The target is an Hfq-related domain-containing protein from Cyanophyceae.

Target sequence: MAITEFDTSLPSIRQVQNLIKQAVAVEFKLLTGDVITGRVLWQDPNCVCIADENSHQFTISKPAIAYFHPKG

Starting antibody Fv, numbered sequentially along each chain (H: marks heavy, L: light, and target residues have no prefix): VH: EVQLVESGGALVQPGRSLRLSCAASGFTFSSSSMHWVRQAPGKGLEWVSGINRDGDPLGYADSVKGRFTISRDNAKNSLYLQVNSLRAEDTALYYCVKFVLILDRPTLLQRQLTYWGQGTLVTVSS VL: DIVMTQFPLSLPVTPGEPASISCRSSQSVLDSYGLDELDWYLQKPGQSPQLLIYLVDDRASGVPDRFSGSGSGTDFTLKISRVEAEDVGVYYCMQSLNPRTFGQGTRLEIK

Folding the sequences together gives this model.
């Protein structure tokens, strides 16, 4: 029953925390060349999980992300 | 289990100094910011100071600037507050506090928590 | 420092009735990530403070849904839809930008 503590000295952790709270659409560009757009459901130290407009969920490894930005 | 245990509070005369300590366990102390909050008897809460993981102070309340110094020793999992030139208005219960963001594994929700020690009492009286 | 001002400072309530506590900040509490850094704490008699609400409206673990928070800018509100005897204590708002500052506290009592 582990609790994972985030390192909030990392700006990206707080940025993703805000995106989850605001539930805005976010565009993710992956190193594979794929672009996935959705709202962020959760994060852990290694992954983010998003749901697209069709409610399909993608768990994305953070190192596989080239960049992300809110669409709105 | 996160535990914060304060010590070093005493009854002292005005103008004296004390060193307050907080022994931390149950988390990676060297990766956490830590804080002191005080409460005078029957009064409200006052944030005193905080310190980041690298030992840089996050600031001091105006009421204590120039008299109090926050520090930490990551090898000993310990937070300190050096309280100099004590005044009657410094009489308070001093809490060691940790503010944290966690992932709650069962729900996958991010949550903010705070951990408070039981406090150490400083009484400044002539 | 950002001054946090609470209203009222004393709040006698009949059990089962609603309660509302206001908190006003002297300036914006919005951080650089777009989060309003406004939290609410309850200190029950003889206890250390406990977090009730963070980031304006998110309930801490174990906090009943009769507690709710709202607000934006510099004006924030904590509401209790039906006060119970266990809700007695002092409620503090706090902004968590550095340096952190607390409101004066609102003492909620059963009349």
């Amino acid at each position: 029953m582990a609790i994972t503590e985030f390192d909030t000295s990392l700006p990206s952790i707080r940025q993703v925390q805000n995106l989850i709270k605001q539930a805005v659409a976010v565009e993710f560009k992956l190193l594979t060349g794929d672009v996935i757009t959705g709202r962020v459901l959760w994060q852990d130290p290694n992954c983010v999980c998003i749901a697209d407009e069709n409610s399909h969920q993608f768990t994305i490894s953070k190192p596989a992300i080239a960049y992300f930005h809110p669409k709105g | 289990e996160v535990q914060l245990v304060e010590s070093g509070g005493a009854l002292v005369q005005p103008g004296r100094s004390l060193r307050l300590s907080c022994a931390a366990s149950g988390f990676t102390f060297s990766s956490s910011s830590m804080h002191w909050v005080r409460q005078a008897p029957g009064k409200g809460l006052e944030w005193v100071s905080g310190i980041n993981r690298d030992g840089d102070p996050l600031g001091y309340a105006d009421s204590v600037k120039g008299r109090f110094t926050i520090s930490r020793d990551n090898a000993k999992n310990s937070l300190y507050l050096q309280v100099n030139s004590l005044r009657a208005e410094d009489t308070a219960l001093y809490y060691c506090v940790k503010f944290v963001l966690i992932l709650d594994r069962p729900t996958l929700l991010q949550r903010q928590l705070t951990y408070w020690g039981q406090g150490t009492l400083v009484t400044v009286s002539s | 420092d950002i001054v946090m001002t609470q209203f009222p400072l004393s709040l006698p309530v009949t059990p089962g009735e609603p309660a509302s506590i206001s908190c006003r900040s002297s300036q914006s509490v919005l951080d650089s990530y777009g989060l309003d850094e406004l939290d609410w704490y309850l200190q029950k008699p003889g206890q250390s403070p406990q977090l009730l609400i963070y980031l304006v409206d998110d309930r801490a673990s174990g906090v009943p849904d009769r507690f709710s928070g709202s607000g934006s800018g510099t004006d924030f509100t904590l509401k209790i839809s039906r006060v119970e005897a266990e809700d007695v204590g002092v409620y503090y708002c706090m902004q968590s930008l550095n340096p952190r500052t607390f409101g004066q506290g609102t003492r909620l009592e059963i009349k």

Every structure and effect on binding described here is a computational prediction, not an experimental measurement.

The first mutant combines H:L101P and H:R105E in the CDR-H3 loop. H:L101 pairs its backbone with the target's F6 and rests against F6, T8 and Q17, while H:R105 hydrogen-bonds to T4. The mutant ranks far lower than the start, and no reliable complex emerges. Proline lacks a backbone NH and could disrupt the strand-like pairing, though the charge reversal may also contribute.

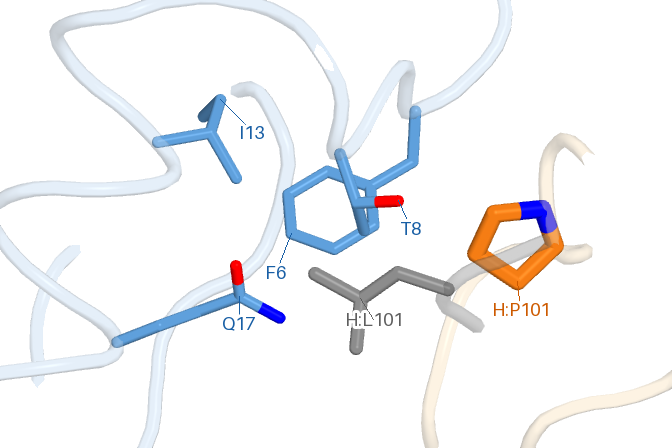
H:L101P beside target F6, T8, I13 and Q17, with the old side chain in gray, the new one in orange and target residues in blue. Dashes in these pictures mark polar contacts in a single prediction; a bond that most other predictions lack is treated as absent in the text.

Next come H:R105Q and H:Q112E. The arginine hydrogen-bonds to T4, and the glutamine to R14 and Q17 on the target's helix. The modelled interaction gets stronger, and this mutant becomes the current lead. H:Q105 keeps the bond to T4, H:E112 keeps Q17 while forming a salt bridge with R14, and H:L103 settles against T4. Giving the target's arginine an acidic partner is the likeliest benefit, although neither swap is tested alone.

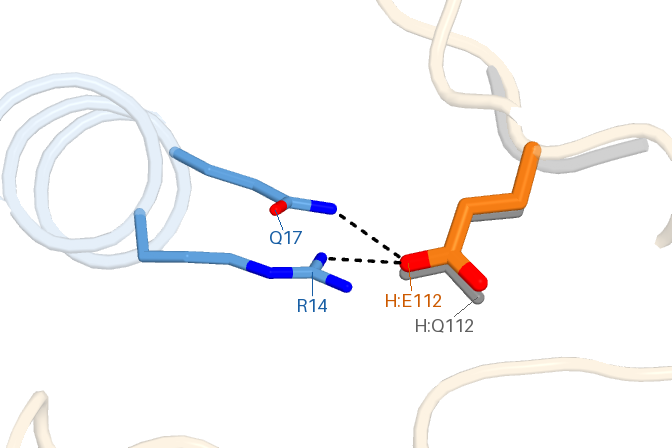
H:Q112E with target R14 and Q17.

On this background, H:Q110L is paired with the reversion H:E112Q. H:Q110 lies against Q17 and I20 and hydrogen-bonds to the Q17 backbone, while H:E112 holds R14 and Q17. The pair ranks lower than the current lead. The leucine reaches F6 and Q43 as well, but its side chain cannot hydrogen-bond, and H:Q112 offers R14 only a neutral partner. The extra packing apparently does not repay the polar losses.

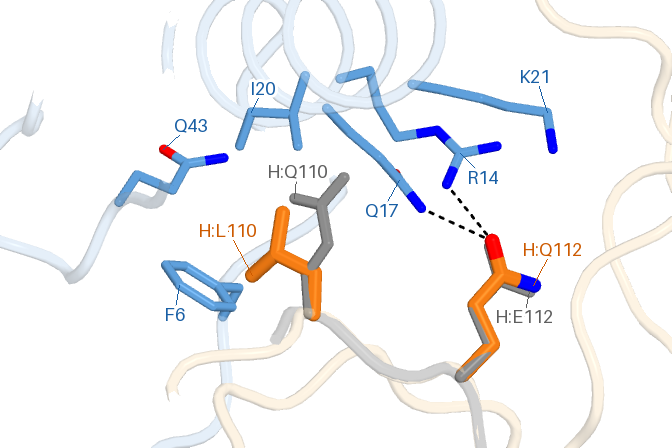
H:Q110L and H:E112Q among target F6, R14, Q17, I20, K21 and Q43.

H:K98H and H:I102Y face the target's N-terminal strand, where the lysine forms a salt bridge with E5 and the isoleucine touches I3 and E5. The swaps are predicted to be tolerated, with no real gain, so the current lead stays. Histidine sits against E5 and hydrogen-bonds to it, and tyrosine still covers I3. Each seems to do enough of its predecessor's job.

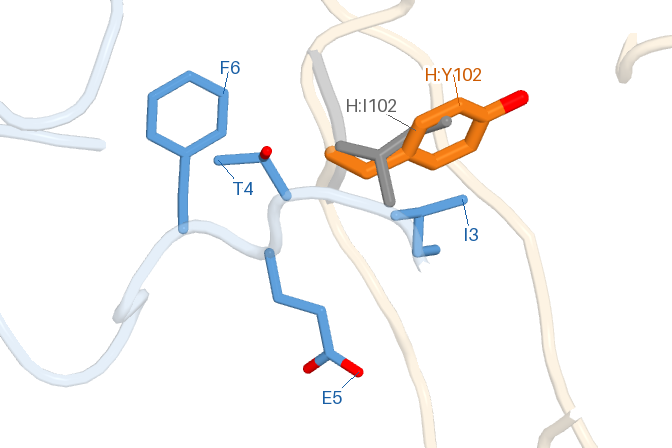
H:I102Y along target I3, T4, E5 and F6.

H:L103Q and H:L108D make two leucines polar. H:L103 pairs its backbone with T4 and nestles against T4, F6 and D44, and H:L108 leans on W42. The calculation strongly disfavors this mutant and cannot place it with confidence. The target's aromatic rings probably need nonpolar cover, though the two losses cannot be separated.

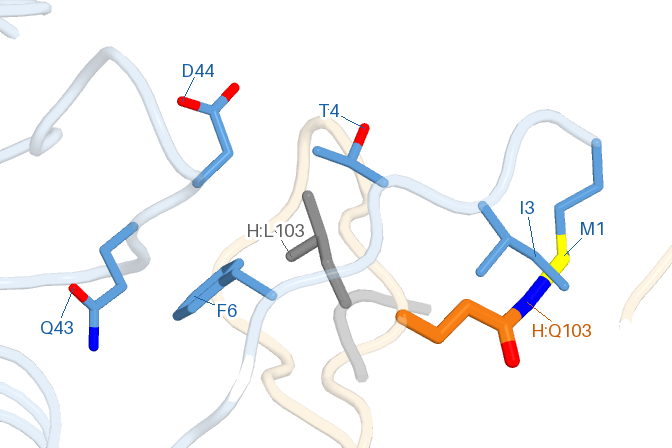
H:L103Q near target T4, F6, Q43 and D44.

In the light chain, L:Y33F removes a hydroxyl and L:D57E lengthens an acid. L:Y33 touches P11 and R14 and has a backbone hydrogen bond with N18, while L:D57 forms a salt bridge with K21. The modelled interaction gets weaker. All of those contacts survive, and the phenylalanine adds Q15. Elsewhere H:Q110 trades its bond to the Q17 backbone for contact with Q43, but the contacts give no clear explanation.

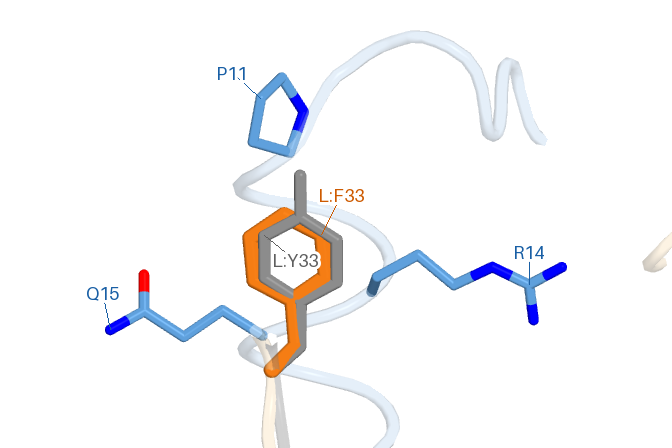
L:Y33F with target P11, R14 and Q15.

Another mutant joins H:Q110L to L:G34E. H:Q110 engages Q17 and I20, whereas the glycine only grazes N18 and Q22. This combination is predicted to be severely damaging, and its binding geometry is uncertain. Since the earlier H:Q110L mutant still gave a defined complex, suspicion falls on the glutamate, which may not fit where the loop has a glycine.

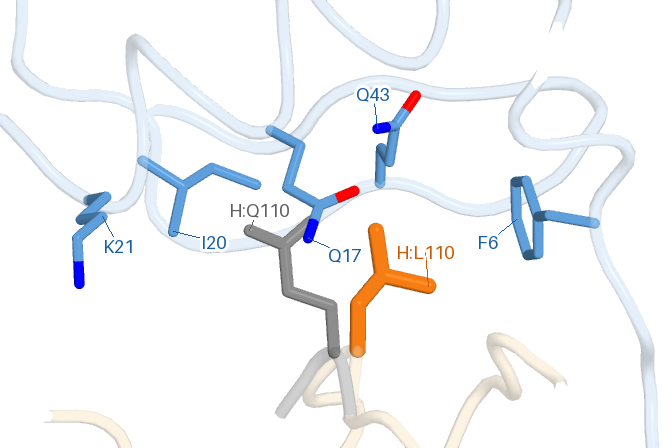
H:Q110L amid target F6, Q17, I20, K21 and Q43.

H:L101N and H:L103V change the residues whose backbones pair with F6 and T4, and whose side chains both touch F6. The mutant falls far below the current lead in the ranking, without a dependable structure. Both replacements could in principle keep the backbone bonds, which suggests that the size and nonpolar surface of leucine matter at one or both sites.

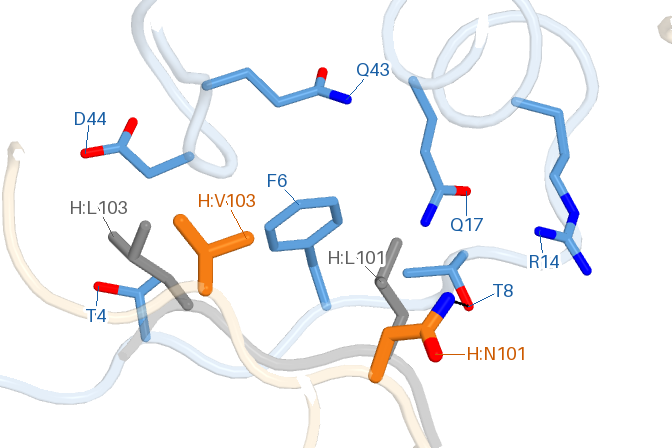
H:L101N and H:L103V near target T4, F6, T8, Q17 and D44.

L:L55F and L:D58N both concern the target's K21. L:L55 lies against it and shares a backbone hydrogen bond with it, and L:D58 pairs with its charge. The calculation heavily disfavors the swaps and yields no trustworthy arrangement. A bulkier ring may crowd the lysine just as the amide withdraws a countercharge.

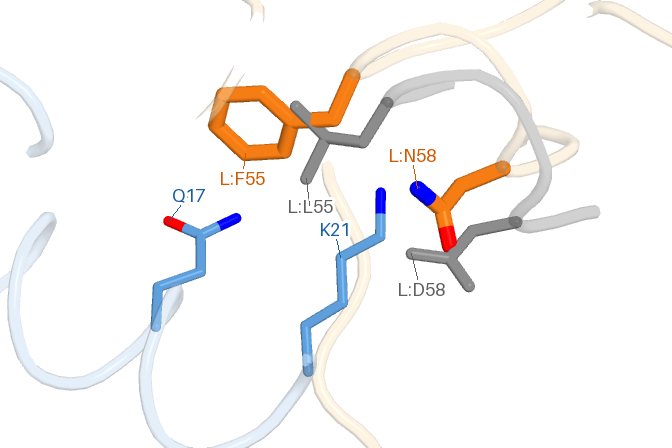
L:L55F and L:D58N with target Q17 and K21.

H:L103Y introduces a ring, and L:Y33L takes one away. The heavy-chain leucine contacts T4, F6 and D44, and the light-chain tyrosine contacts P11, R14 and N18. The result ranks much lower, with a model too uncertain to read contacts from. Both positions stay largely hydrophobic, so shape probably matters too at one or both.

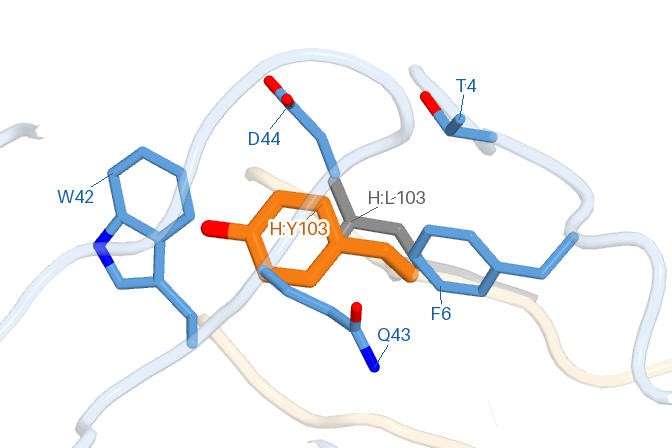
H:L103Y beside target T4, F6, W42, Q43 and D44.

H:F27Y is then tried with L:L55F. H:F27 only brushes E5, while L:L55 sits against K21. The modelled interaction becomes much weaker. Here the complex is interpretable: H:Y27 remains marginal, and L:F55 touches Q17 and K21 but lacks the backbone hydrogen bond to K21. That loss is a plausible cause, though an effect of the tyrosine cannot be excluded.

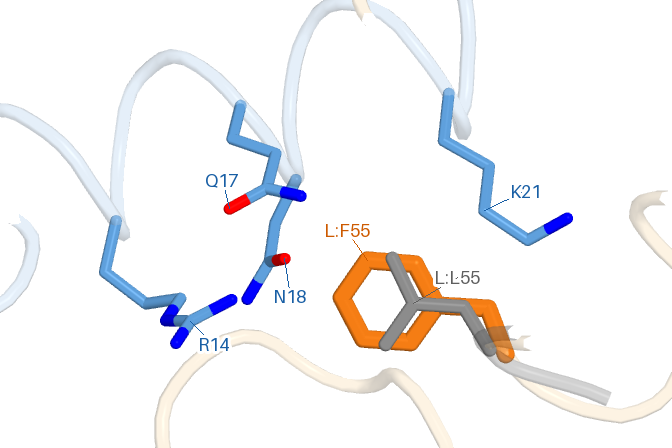
L:L55F with target R14, Q17, N18 and K21.

H:R53S and L:L35R remove an arginine from one chain and add one to the other. H:R53 forms a salt bridge with D7, and L:L35 rests on N18. The predicted damage is large, and no convincing complex is found. Serine cannot keep the salt bridge, and the new arginine would bring positive charge near R14 and K21, so either could be responsible.

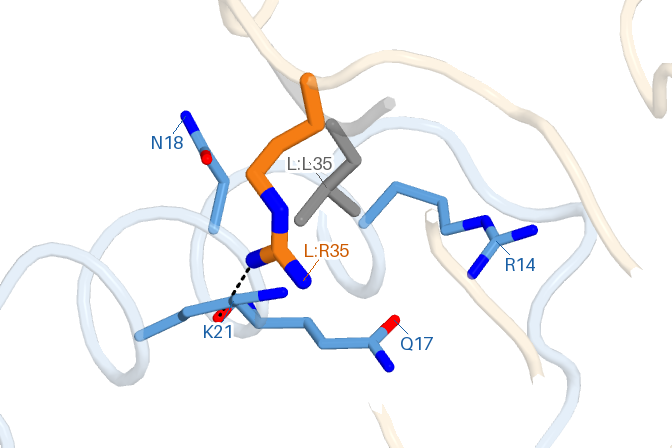
L:L35R near target R14, Q17, N18 and K21.

H:Q105P and L:L55F alter the glutamine that hydrogen-bonds to T4 and the leucine beside K21. This mutant is strongly disfavored by the calculation, which leaves its placement unresolved. Proline removes the side-chain amide and constrains the loop. Still, L:L55F has now ranked far lower with three different partners, which points toward the phenylalanine without isolating it.

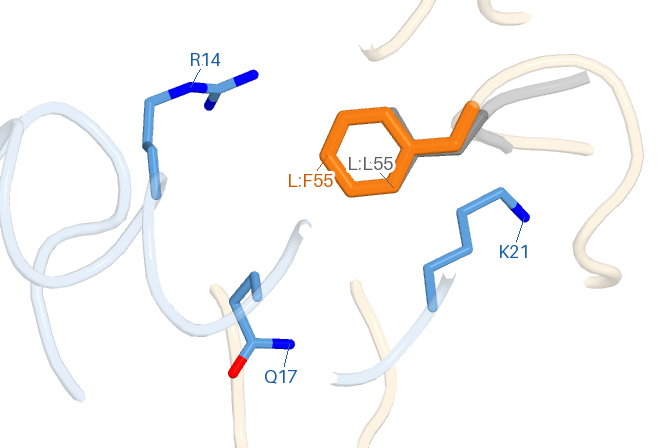
L:L55F beside target R14, Q17 and K21.

H:F27Y and L:L35K replace a phenylalanine at the fringe of E5 and the leucine that covers N18. The pair ranks far lower, and its contacts cannot be assigned reliably. As with arginine at L:35, a positive side chain may be unwelcome by this basic stretch of helix. However, H:F27Y also appears only in heavily disfavored mutants.

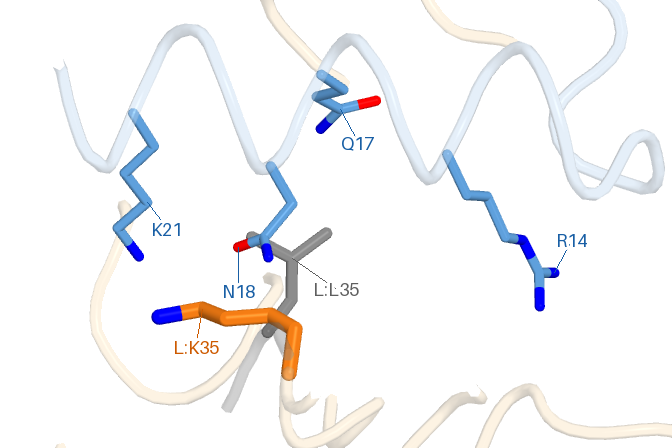
L:L35K with target R14, Q17, N18 and K21.

H:P106D and L:D31W change residues with no consistent target contact in the current lead, although L:D31 formed a salt bridge with R14 in the starting design. The modelled interaction gets much stronger, and the mutant takes over as the current lead. The tryptophan spreads across P11, R14 and Q15, while L:Y33 gives up P11. H:D106 hardly reaches A2, but its neighbor H:Q105 now pairs backbones with A2 and lies against A2 and I3. The gain could come from the broad ring covering the helix, from a loop that follows the target's N-terminus more closely without proline, or from both.

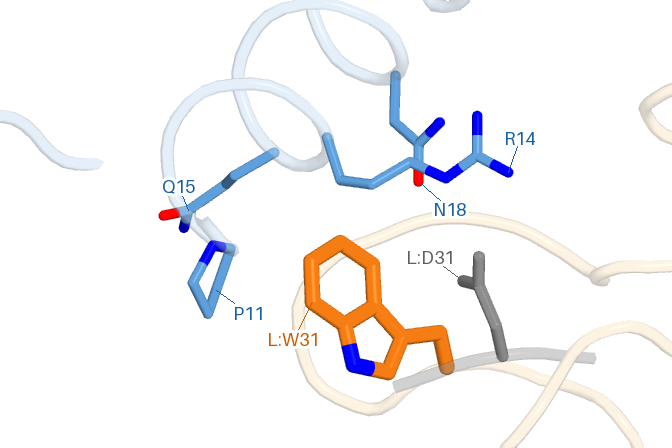
L:D31W with target P11, R14, Q15 and N18.

From there, H:R53H and H:Q110E replace the salt-bridge partner of D7 and the glutamine that touches I20 and bonds to the Q17 backbone. The ranking is essentially unchanged, and the swaps are not kept. Histidine only skims D7 and S9. The glutamate contacts F6 and Q17 and hydrogen-bonds to Q43, and H:I102 regains contact with E5. Either the new contacts offset the losses, or the D7 salt bridge contributes little.

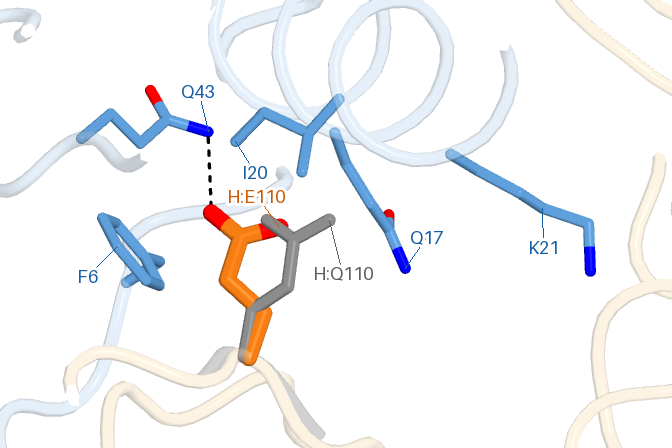
H:Q110E among target F6, Q17, I20, K21 and Q43.

H:L103N and H:Q110L shift polarity in opposite directions. H:L103 pairs with the T4 backbone and touches F6 and D44, while H:Q110 holds Q17 and I20. The combination is predicted to be highly damaging, with no well-defined complex. Asparagine probably covers F6 poorly, and leucine cannot supply the glutamine's hydrogen bond.

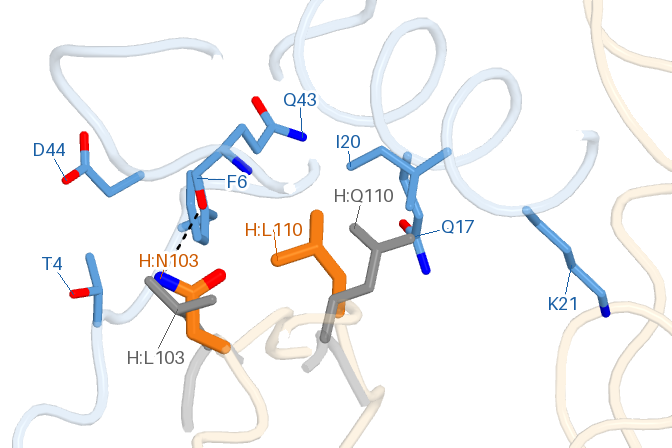
H:L103N and H:Q110L near target T4, F6, Q17, I20 and D44.

The best design overall carries H:R105Q, H:P106D, H:Q112E and L:D31W. It ranks far higher than the start, and its interface is predicted with confidence.

Final sequence: VH: EVQLVESGGALVQPGRSLRLSCAASGFTFSSSSMHWVRQAPGKGLEWVSGINRDGDPLGYADSVKGRFTISRDNAKNSLYLQVNSLRAEDTALYYCVKFVLILDQDTLLQRELTYWGQGTLVTVSS VL: DIVMTQFPLSLPVTPGEPASISCRSSQSVLWSYGLDELDWYLQKPGQSPQLLIYLVDDRASGVPDRFSGSGSGTDFTLKISRVEAEDVGVYYCMQSLNPRTFGQGTRLEIK

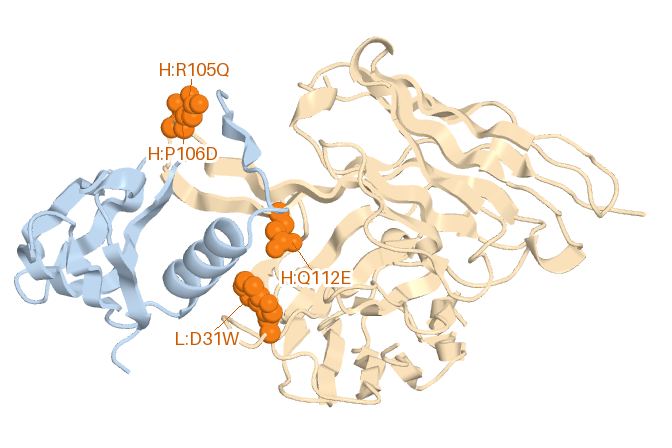
The whole final complex, with the target in pale blue, the binder in pale orange and side chains that differ from the start as orange spheres.

The predictions favor a binder whose CDR-H3 runs alongside the target's N-terminal segment, with the backbones of H:101, H:103 and H:105 pairing with F6, T4 and A2. Leucines at H:101 and H:103 cover F6, and another at H:108 meets W42. E5 takes a hydrogen-bond donor at H:98, either lysine or histidine. There also appears to be some latitude at H:102 and H:53.

Along the helix, the calculations favor acids facing the target's positive charges: H:E112 and L:E37 for R14, and L:D57 and L:D58 for K21. Around these sit a large aromatic at L:31, tyrosine at L:33, leucines at L:35 and L:55, and a hydrogen-bonding glutamine or glutamate at H:110.

Because the swaps come in pairs, warnings about single positions remain inferences. The predictions argue against replacing the CDR-H3 leucines that cover F6 and W42, or putting proline where the backbones pair. They also discourage leucine at H:110, glutamate at L:34, positive charge at L:35 and phenylalanine at L:55.